Substitutions in a minibinder against a putative tRNA methyltransferase

The target is a putative tRNA (cytidine(34)-2'-O)-methyltransferase, and the sequence used here may represent one domain of it.

Target sequence: MALHVVLFQPEIPANTGNIARTCAATNTALHLIRPLGFSTDDKMLRRAGLDYWEFVNIHYYDSLDHFFQQNQNGDFYYITKFGKRYYTSYDFSDPSKEIFFIFGRETTGLPKELLAENEDRCLRIPMTENVRALNLSNTAAILVYEALRQQSFHGLS

Starting binder, 64 residues: QRRRDKARLIELMRRHPRALLDLMDNGFDSGSPEEQAVMREVIRIAAKYGFWDEIEAAEERARR

Computed backbone of the complex, before any changes:
Amino acid sequence: MALHVVLFQPEIPANTGNIARTCAATNTALHLIRPLGFSTDDKMLRRAGLDYWEFVNIHYYDSLDHFFQQNQNGDFYYITKFGKRYYTSYDFSDPSKEIFFIFGRETTGLPKELLAENEDRCLRIPMTENVRALNLSNTAAILVYEALRQQSFHGLS
Amino acid sequence: QRRRDKARLIELMRRHPRALLDLMDNGFDSGSPEEQAVMREVIRIAAKYGFWDEIEAAEERARR
Repeated sequence: MALHVVLFQPEIPANTGNIARTCAATNTALHLIRPLGFSTDDKMLRRAGLDYWEFVNIHYYDSLDHFFQQNQNGDFYYITKFGKRYYTSYDFSDPSKEIFFIFGRETTGLPKELLAENEDRCLRIPMTENVRALNLSNTAAILVYEALRQQSFHGLS
Repeated sequence: QRRRDKARLIELMRRHPRALLDLMDNGFDSGSPEEQAVMREVIRIAAKYGFWDEIEAAEERARR
């Protein structure tokens, strides 16, 4: 099985560090689309997850177009509060698929034109009206573990 | 200019402690459109200069 987390222009280093920890724990590849709001030597990134960074297969891209060119055969899902479908609505159980969960900037999300072109692949995490969103690292963990749940946590203990 | 931007960053966070905590805890400003714009400016300045220690200090102050 090949799970991929994609962060579009991540802004807050602690979130990226926490996500790297999740990726290390689950053998999930991490894709970072520039510009990043921090350097990889940033104190917050190191504090949150530097000791896990070496265990993650990390890929860097200069743009969304660069990312899609390099990953043409992927199954792409866009995680956004504007999604019309719950994150549980798709079949992630086929271990031969390259499944990509794409997350936007912490402050402004994913480009609106990208979401408009991909409405059927925009997924949301249901939540009460008491909050507008969840921390980016929590949303990534939820999606990765839903896919793993569908695969019965194969390869994990 | 860096020094002036740092002072502005600190002042914005002091004026909007709940919006700052929402951003750090939930990853999205839950306030008014004005508070959302302020938090985007906070992140822009922090990213430009690497003022993440200043963010951490302001977060600690806001939680007291």

The site combines helices and loops. It offers nonpolar surface at target I12, P13, G37 and M44, along with charged and polar residues such as D42, K43, R47, K81, E106, T107, R132 and N135. Everything concluded here about structure and binding comes from computation, not measurement.

In the starting model, binder M24 in helix 2 rests on target I12 and makes a backbone hydrogen bond to N135. In helix 3, R40 meets target T107 and T108, I43 meets target E11, I12 and T107, and A47 lies against target G37. W52 in helix 4 covers target E11, I12, P13 and M44. Each round modifies the best design so far, called the parent sequence, and is compared with it.

Round 1. E56M presumably leaves the binder on par with the parent sequence, which is retained. In helix 4, the glutamate only grazes target R47, and the methionine is similarly peripheral to K43, M44 and R47. The pose shifts: hydrogen bonds form from binder N26 to target N135 and from binder W52 to target D42, while the M24 hydrogen bond and some packing disappear. These changes may cancel.

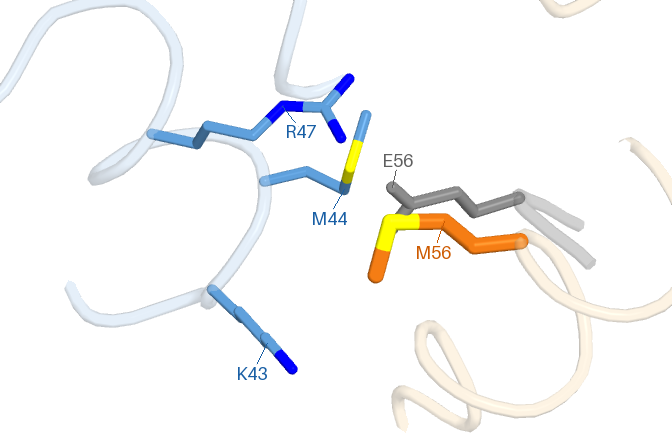
E56M beside target K43, M44 and R47, with the old side chain in gray, the new one in orange and target residues in blue. Each close-up shows one of several predicted models, with close polar atoms joined by dashes; the text counts only contacts that most of the models share.

Round 2. N26S/I43V/E56K makes predicted binding essentially no different and is not kept. Position 26 in helix 2 stays marginal, and K56 has no stable partner. The smaller V43 retains target E11 but loses I12 and T107. New packing of binder D22 on target R132 and binder L23 on target E106 may compensate, although binder R18 now approaches the like-charged R132.

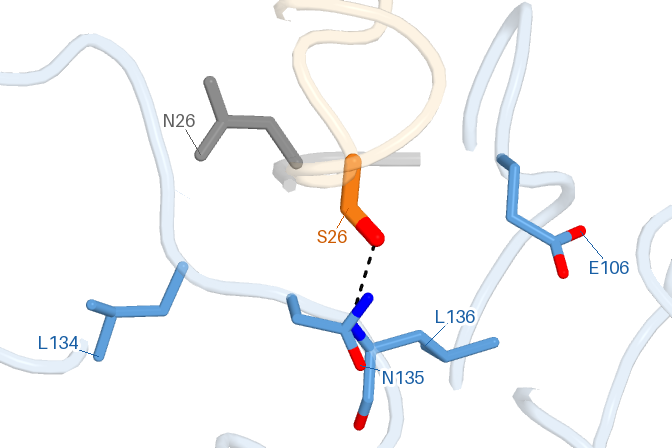
N26S near target E106, L134, N135 and L136, with the old binder laid onto the new pose.

Round 3. In the models, L23M/R40L/D53Q appears to boost binding greatly, and the variant becomes the parent sequence. L40 keeps the arginine's contact with target T107, though not with T108, and probably suits the threonine methyl group better than a charged side chain does. Q53 in helix 4 gains contact with target K43, while position 23 in helix 2 loses its faint contact with T107. This round alone cannot divide the credit.

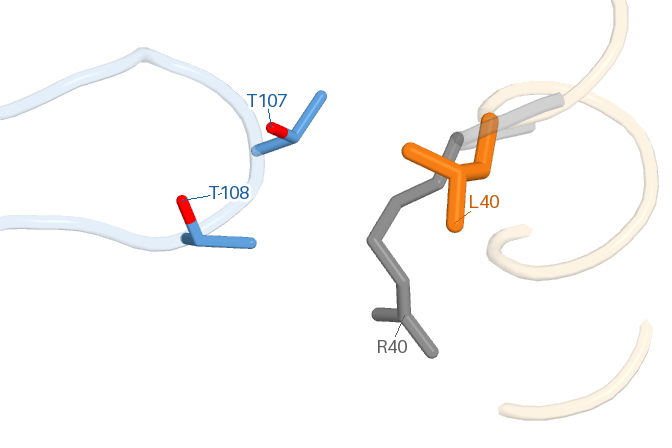
R40L with target T107 and T108.

Round 4. After the reversion L40R, predicted binding deteriorates sharply, so leucine stays. The parent sets L40 against target T107, whereas the arginine variant cannot be placed reliably. This single substitution shows that leucine matters in the new parent, plausibly because enclosing a charge here costs favorable interactions with water.

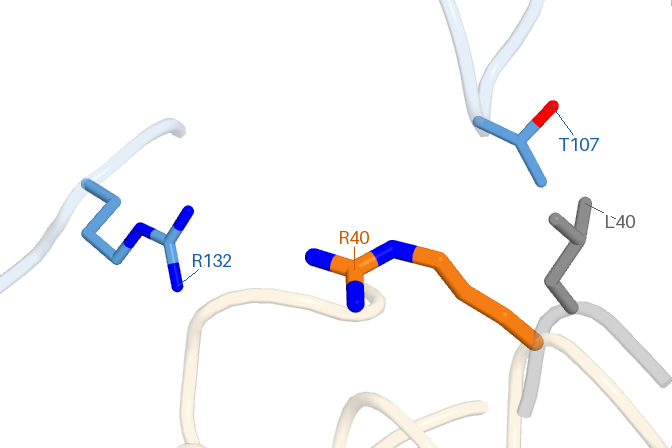
L40R with target T107 and R132.

Round 5. The G27S/D29W/G31Y variant is predicted to bind far less tightly than the parent sequence and is discarded. All three positions lie in the loop between helices 2 and 3. S27 gains contact with target R132, W29 trades a salt bridge with target K81 for packing against K81 and F82, and Y31 only skims the surface. The pose shifts, separating binder N26, F28 and A47 from target N135, E106 and G37, respectively. Losing the charge pair and two flexible glycines may outweigh the new contacts.

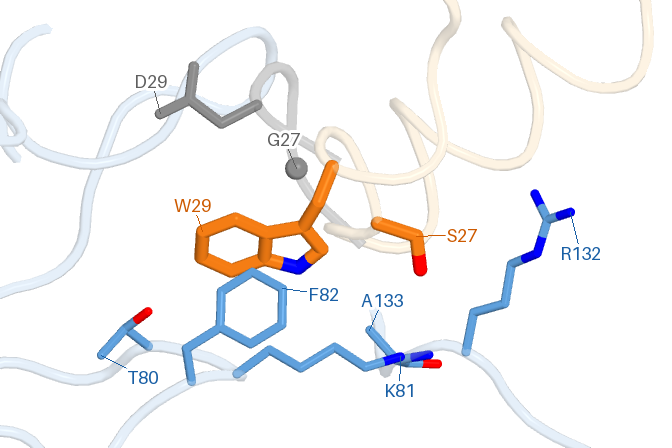
D29W and G27S near target K81, F82 and R132, with the old binder laid onto the new pose.

Round 6. Modelled binding by the Q53D variant resembles that of the parent sequence, which keeps Q53. Glutamine lies against target K43, while aspartate hardly reaches it. That contact therefore seems dispensable and is unlikely to explain the gain in round 3.

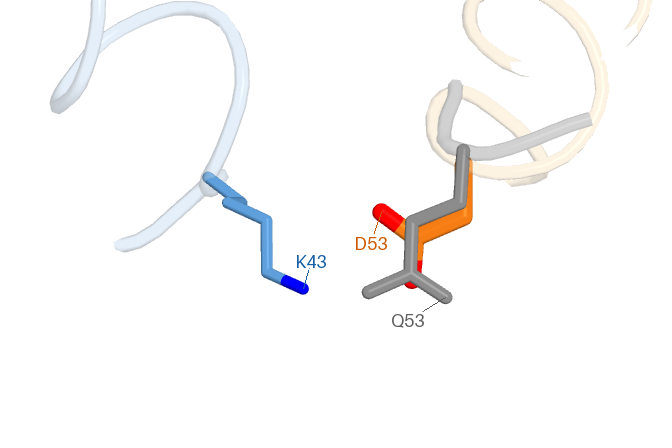
Q53D with target K43.

Round 7. F28I is expected to make the binder far inferior to the parent sequence and is rejected. The loop phenylalanine lies across target E106 and T107, and with isoleucine no dependable binding arrangement emerges. A shorter, branched side chain apparently cannot replace the flat ring, even though both are hydrophobic.

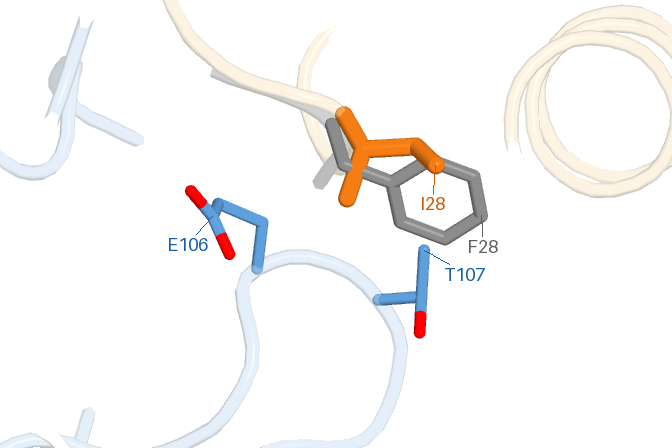
F28I near target E106 and T107, with the variant laid onto the parent's pose.

Round 8. F28Y/S32R/W52V makes predicted binding much weaker and is not kept. In the parent, F28 contacts target E106 and T107, and loop residue S32 brushes target R132. W52 spans target E11, I12, P13, D42 and M44 and hydrogen-bonds to the G37 backbone. Valine offers neither that breadth nor a side-chain donor, making it a likely cause, but the variant's pose is uncertain and the three effects cannot be separated.

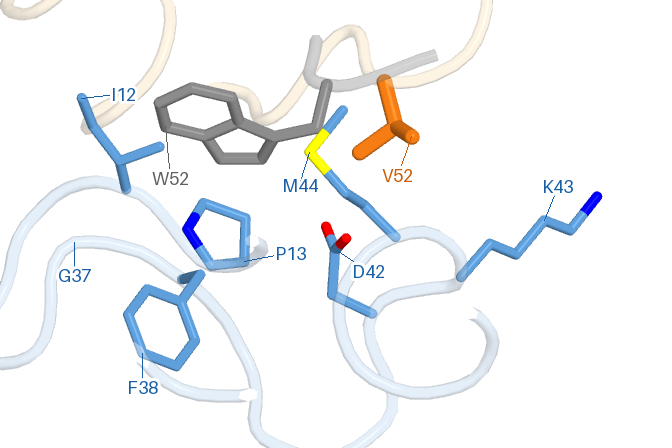
W52V near target I12, P13, G37, D42 and M44, with the variant laid onto the parent's pose.

Round 9. According to the predictions, I55V appears to boost binding, and it enters the parent sequence. Neither residue at this helix 4 position contacts the target steadily. Elsewhere, binder M23 gains target I12 and binder E56 gains target M44, while W52 loses target E11. The effect seems indirect, perhaps because a smaller side chain lets the helices settle differently.

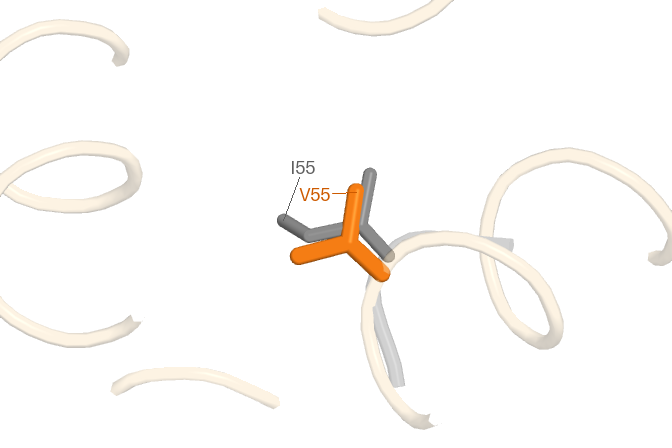
I55V, with no target residue close enough to be drawn.

Round 10. Computed binding after M24V/D29Y/G31L deteriorates, and the parent sequence stands. V24 preserves the backbone hydrogen bond to target N135 but no longer reaches I12. Y29 gives up the salt bridge with target K81 for hydrogen bonds to the backbone of T107, T108 and G109. L31 makes a backbone hydrogen bond to target R132, which glycine only grazed. The lost packing and charge pair may be worth more than these additions.

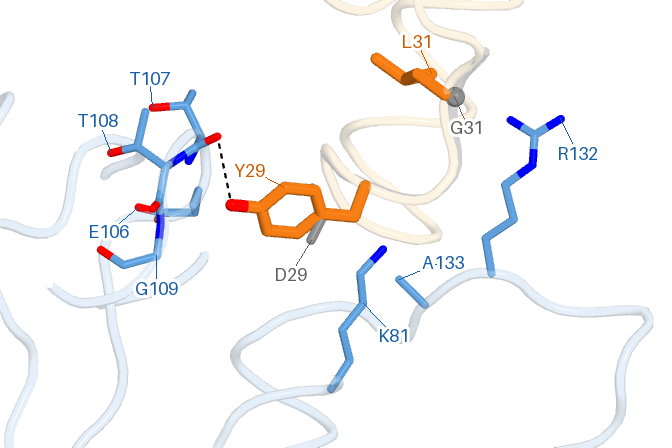
D29Y and G31L with target K81, T107, T108, G109 and R132.

Round 11. The M23L/G50V/E56D variant is modelled as binding far less tightly than the parent sequence and is dropped. In the parent, M23 rests on target I12, loop residue G50 sits at the edge of target D42, and E56 contacts target M44 and forms a salt bridge with R47. A shorter acid might miss that bridge, but without a reliable pose the loss cannot be assigned.

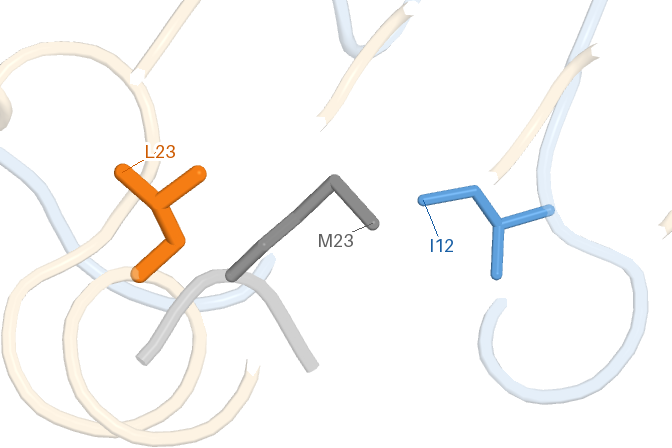
M23L near target I12, with the variant laid onto the parent's pose.

Round 12. Predicted binding by the S32Y/W52Q/E56Q variant trails far behind that of the parent sequence, which is retained. No convincing complex results. S32 has little contact to lose, but Q52 removes the ring lying on target I12, P13 and D42, and Q56 removes the charge paired with target R47. Either loss could contribute.

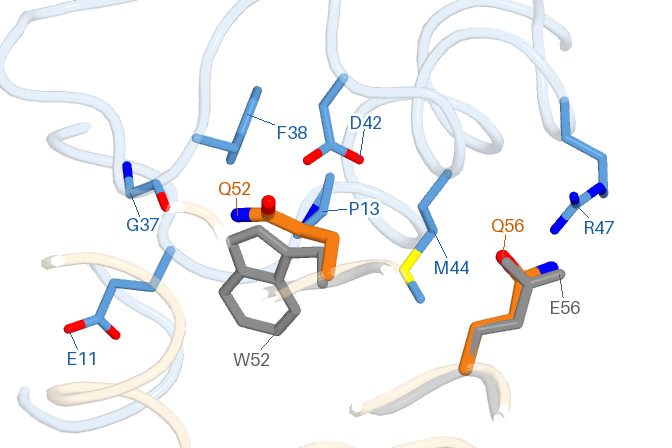
W52Q and E56Q near target P13, G37, D42, M44 and R47, with the variant laid onto the parent's pose.

Round 13. E60I presumably leaves modelled binding on par with the parent sequence and is not adopted. Neither side chain at this helix 4 position has a lasting target contact, which probably explains why so large a chemical change is tolerated.

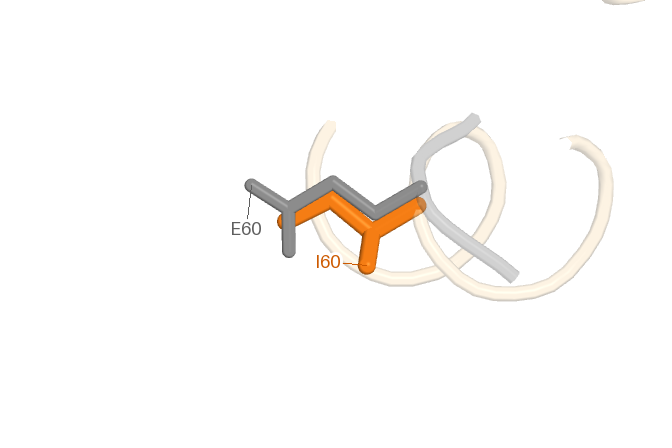
E60I, with no target residue near enough to be shown.

Round 14. D25E/F28Y/L40I makes computed binding much weaker and is rejected. Position 25 in helix 2 remains marginal to target N135, and I40 still meets target T107. Y28 keeps target E106 but loses T107, and binder M23 comes away from target I12. The added hydroxyl or altered branching may disturb a close fit around T107, although these modest contact changes do not fully explain so large a decline.

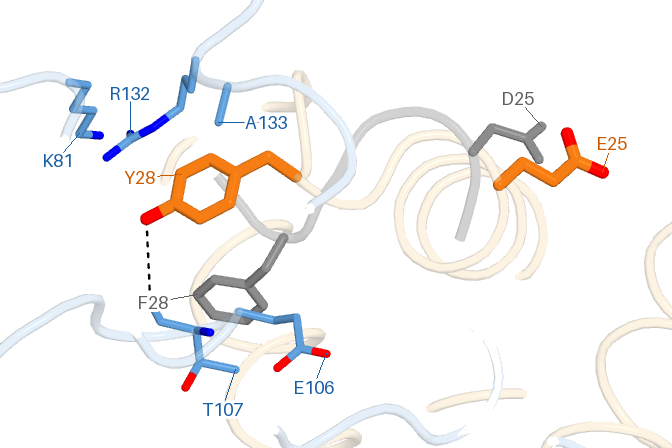
F28Y and D25E with target K81, E106, T107, R132 and A133.

Round 15. In the models, F28R/L40E/E56K appears to compromise binding severely, and the parent sequence is unchanged. Charges replace both hydrophobic side chains on target T107, and a positive residue replaces the acid paired with target R47. Each is plausibly unfavorable, but there is no trustworthy pose in which to examine them.

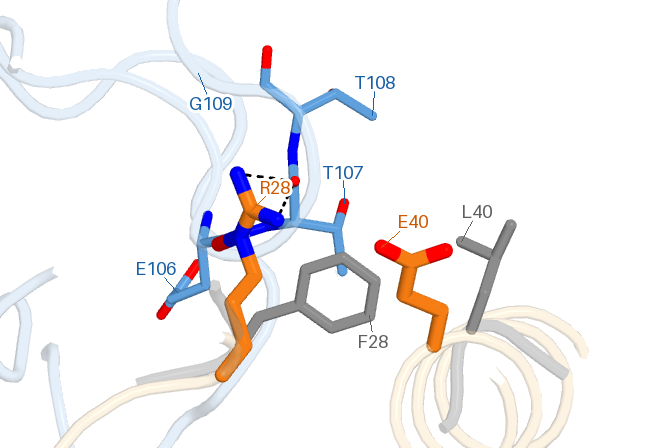
F28R and L40E with target E106, T107, T108 and G109.

Round 16. After G50V, predicted binding deteriorates steeply, so glycine stays. G50, between helices 3 and 4, makes only glancing contact with target D42, yet the variant has no well-defined pose. The turn may need a backbone shape that glycine adopts readily, or it may lack room for valine. This substitution could by itself account for round 11.

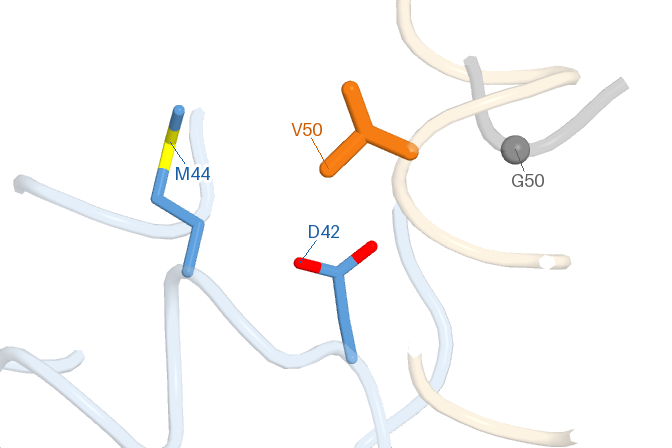
G50V near target D42 and M44, with the variant laid onto the parent's pose.

Round 17. The D25N/G31A/E56D variant is expected to bind much less tightly than the parent sequence and is discarded. D25 and G31 only brush target N135 and R132, respectively, whereas E56 engages target M44 and R47. Shortening that acid is one possible cause, but the variant cannot be placed with confidence, and effects on the binder's own shape are also possible.

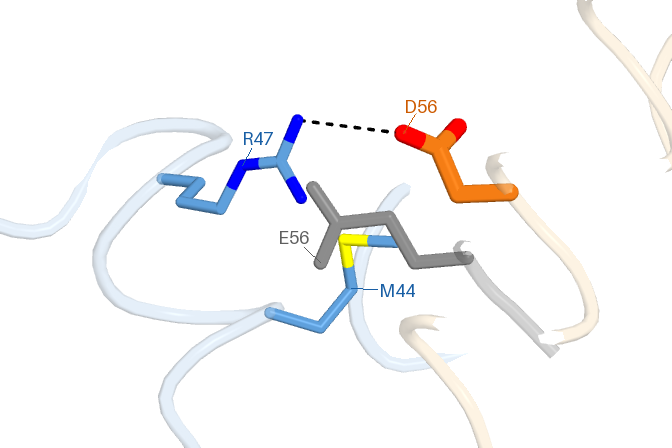
E56D with target M44 and R47.

Round 18. Predicted binding by the M23L/G31L/Q53D variant surpasses that of the parent sequence, and all three substitutions are carried forward. L23 keeps the contact with target I12, and D53 largely releases target K43, as in round 6. L31 gains a backbone hydrogen bond to target R132, and binder D29 now packs against target K81, although binder I43 loses target I12. A better-seated loop may explain the gain, but G31L is not tested alone and also occurs in the unfavorable round 10.

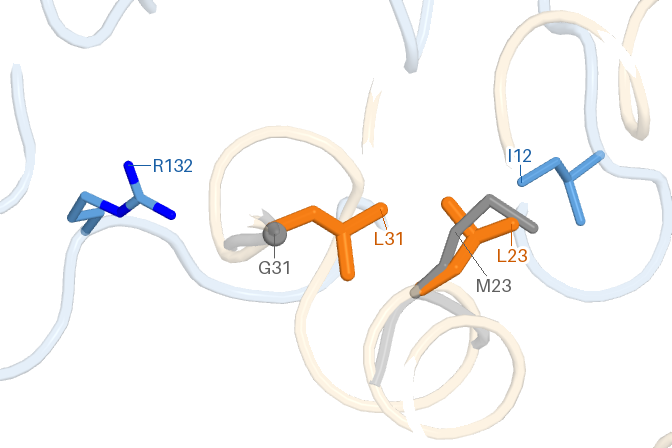
M23L and G31L with target I12 and R132.

Round 19. A47G/E54D/R64Q is predicted to make the binder far inferior to the parent sequence and is not kept. Position 54 in helix 4 and terminal position 64 have no stable target contact before or after. Glycine at 47 removes the methyl group resting on target G37 and may loosen helix 3, making it the likeliest cause. Binder F28, D29 and V55 also lose packing against target E106, K81 and M44, respectively.

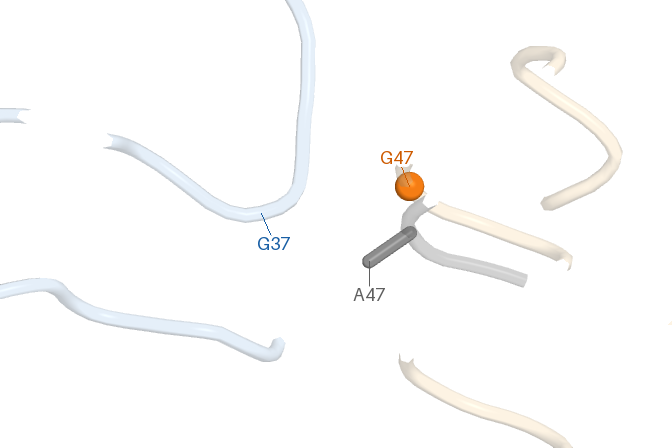
A47G with target G37.

The best design overall is that of round 18, which has a confidently modelled interface and is predicted to bind far better than the start. Because positions 23 and 53 return to their original residues, its net change is G31L/R40L/I55V.

Final sequence: QRRRDKARLIELMRRHPRALLDLMDNGFDSLSPEEQAVMLEVIRIAAKYGFWDEVEAAEERARR

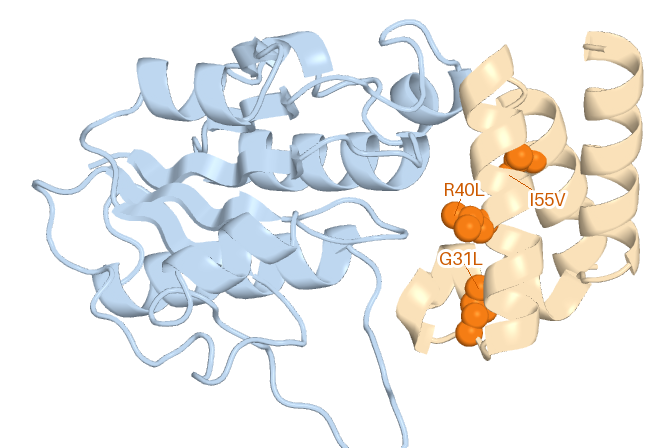
The whole final complex, with the target in pale blue, the binder in pale orange and side chains that differ from the start as orange spheres.

The predictions favor closely fitted hydrophobic side chains around target T107. Phenylalanine at binder position 28 and leucine at 40 have the most direct support, since isoleucine at 28 or arginine at 40 alone causes a large predicted loss. The nonpolar interface continues with binder L23 and M24 on target I12, binder A47 on target G37, and the broad ring of W52 across target I12, P13, D42 and M44. Evidence for these residues comes only from contacts and combined substitutions.

The favored polar contacts, also not established individually, pair binder D29 with target K81 and binder E56 with target R47. Backbone hydrogen bonds link binder residues 29 to 31 with target R132, and M24 with target N135. The models also prefer glycine at 50 and valine over isoleucine at 55, which rests on target M44 in the final design, while positions 53 and 60 tolerate the substitutions tried. They argue against placing charges beside target T107, removing the rings at 28 and 52, or putting a bulky residue in the turn at 50.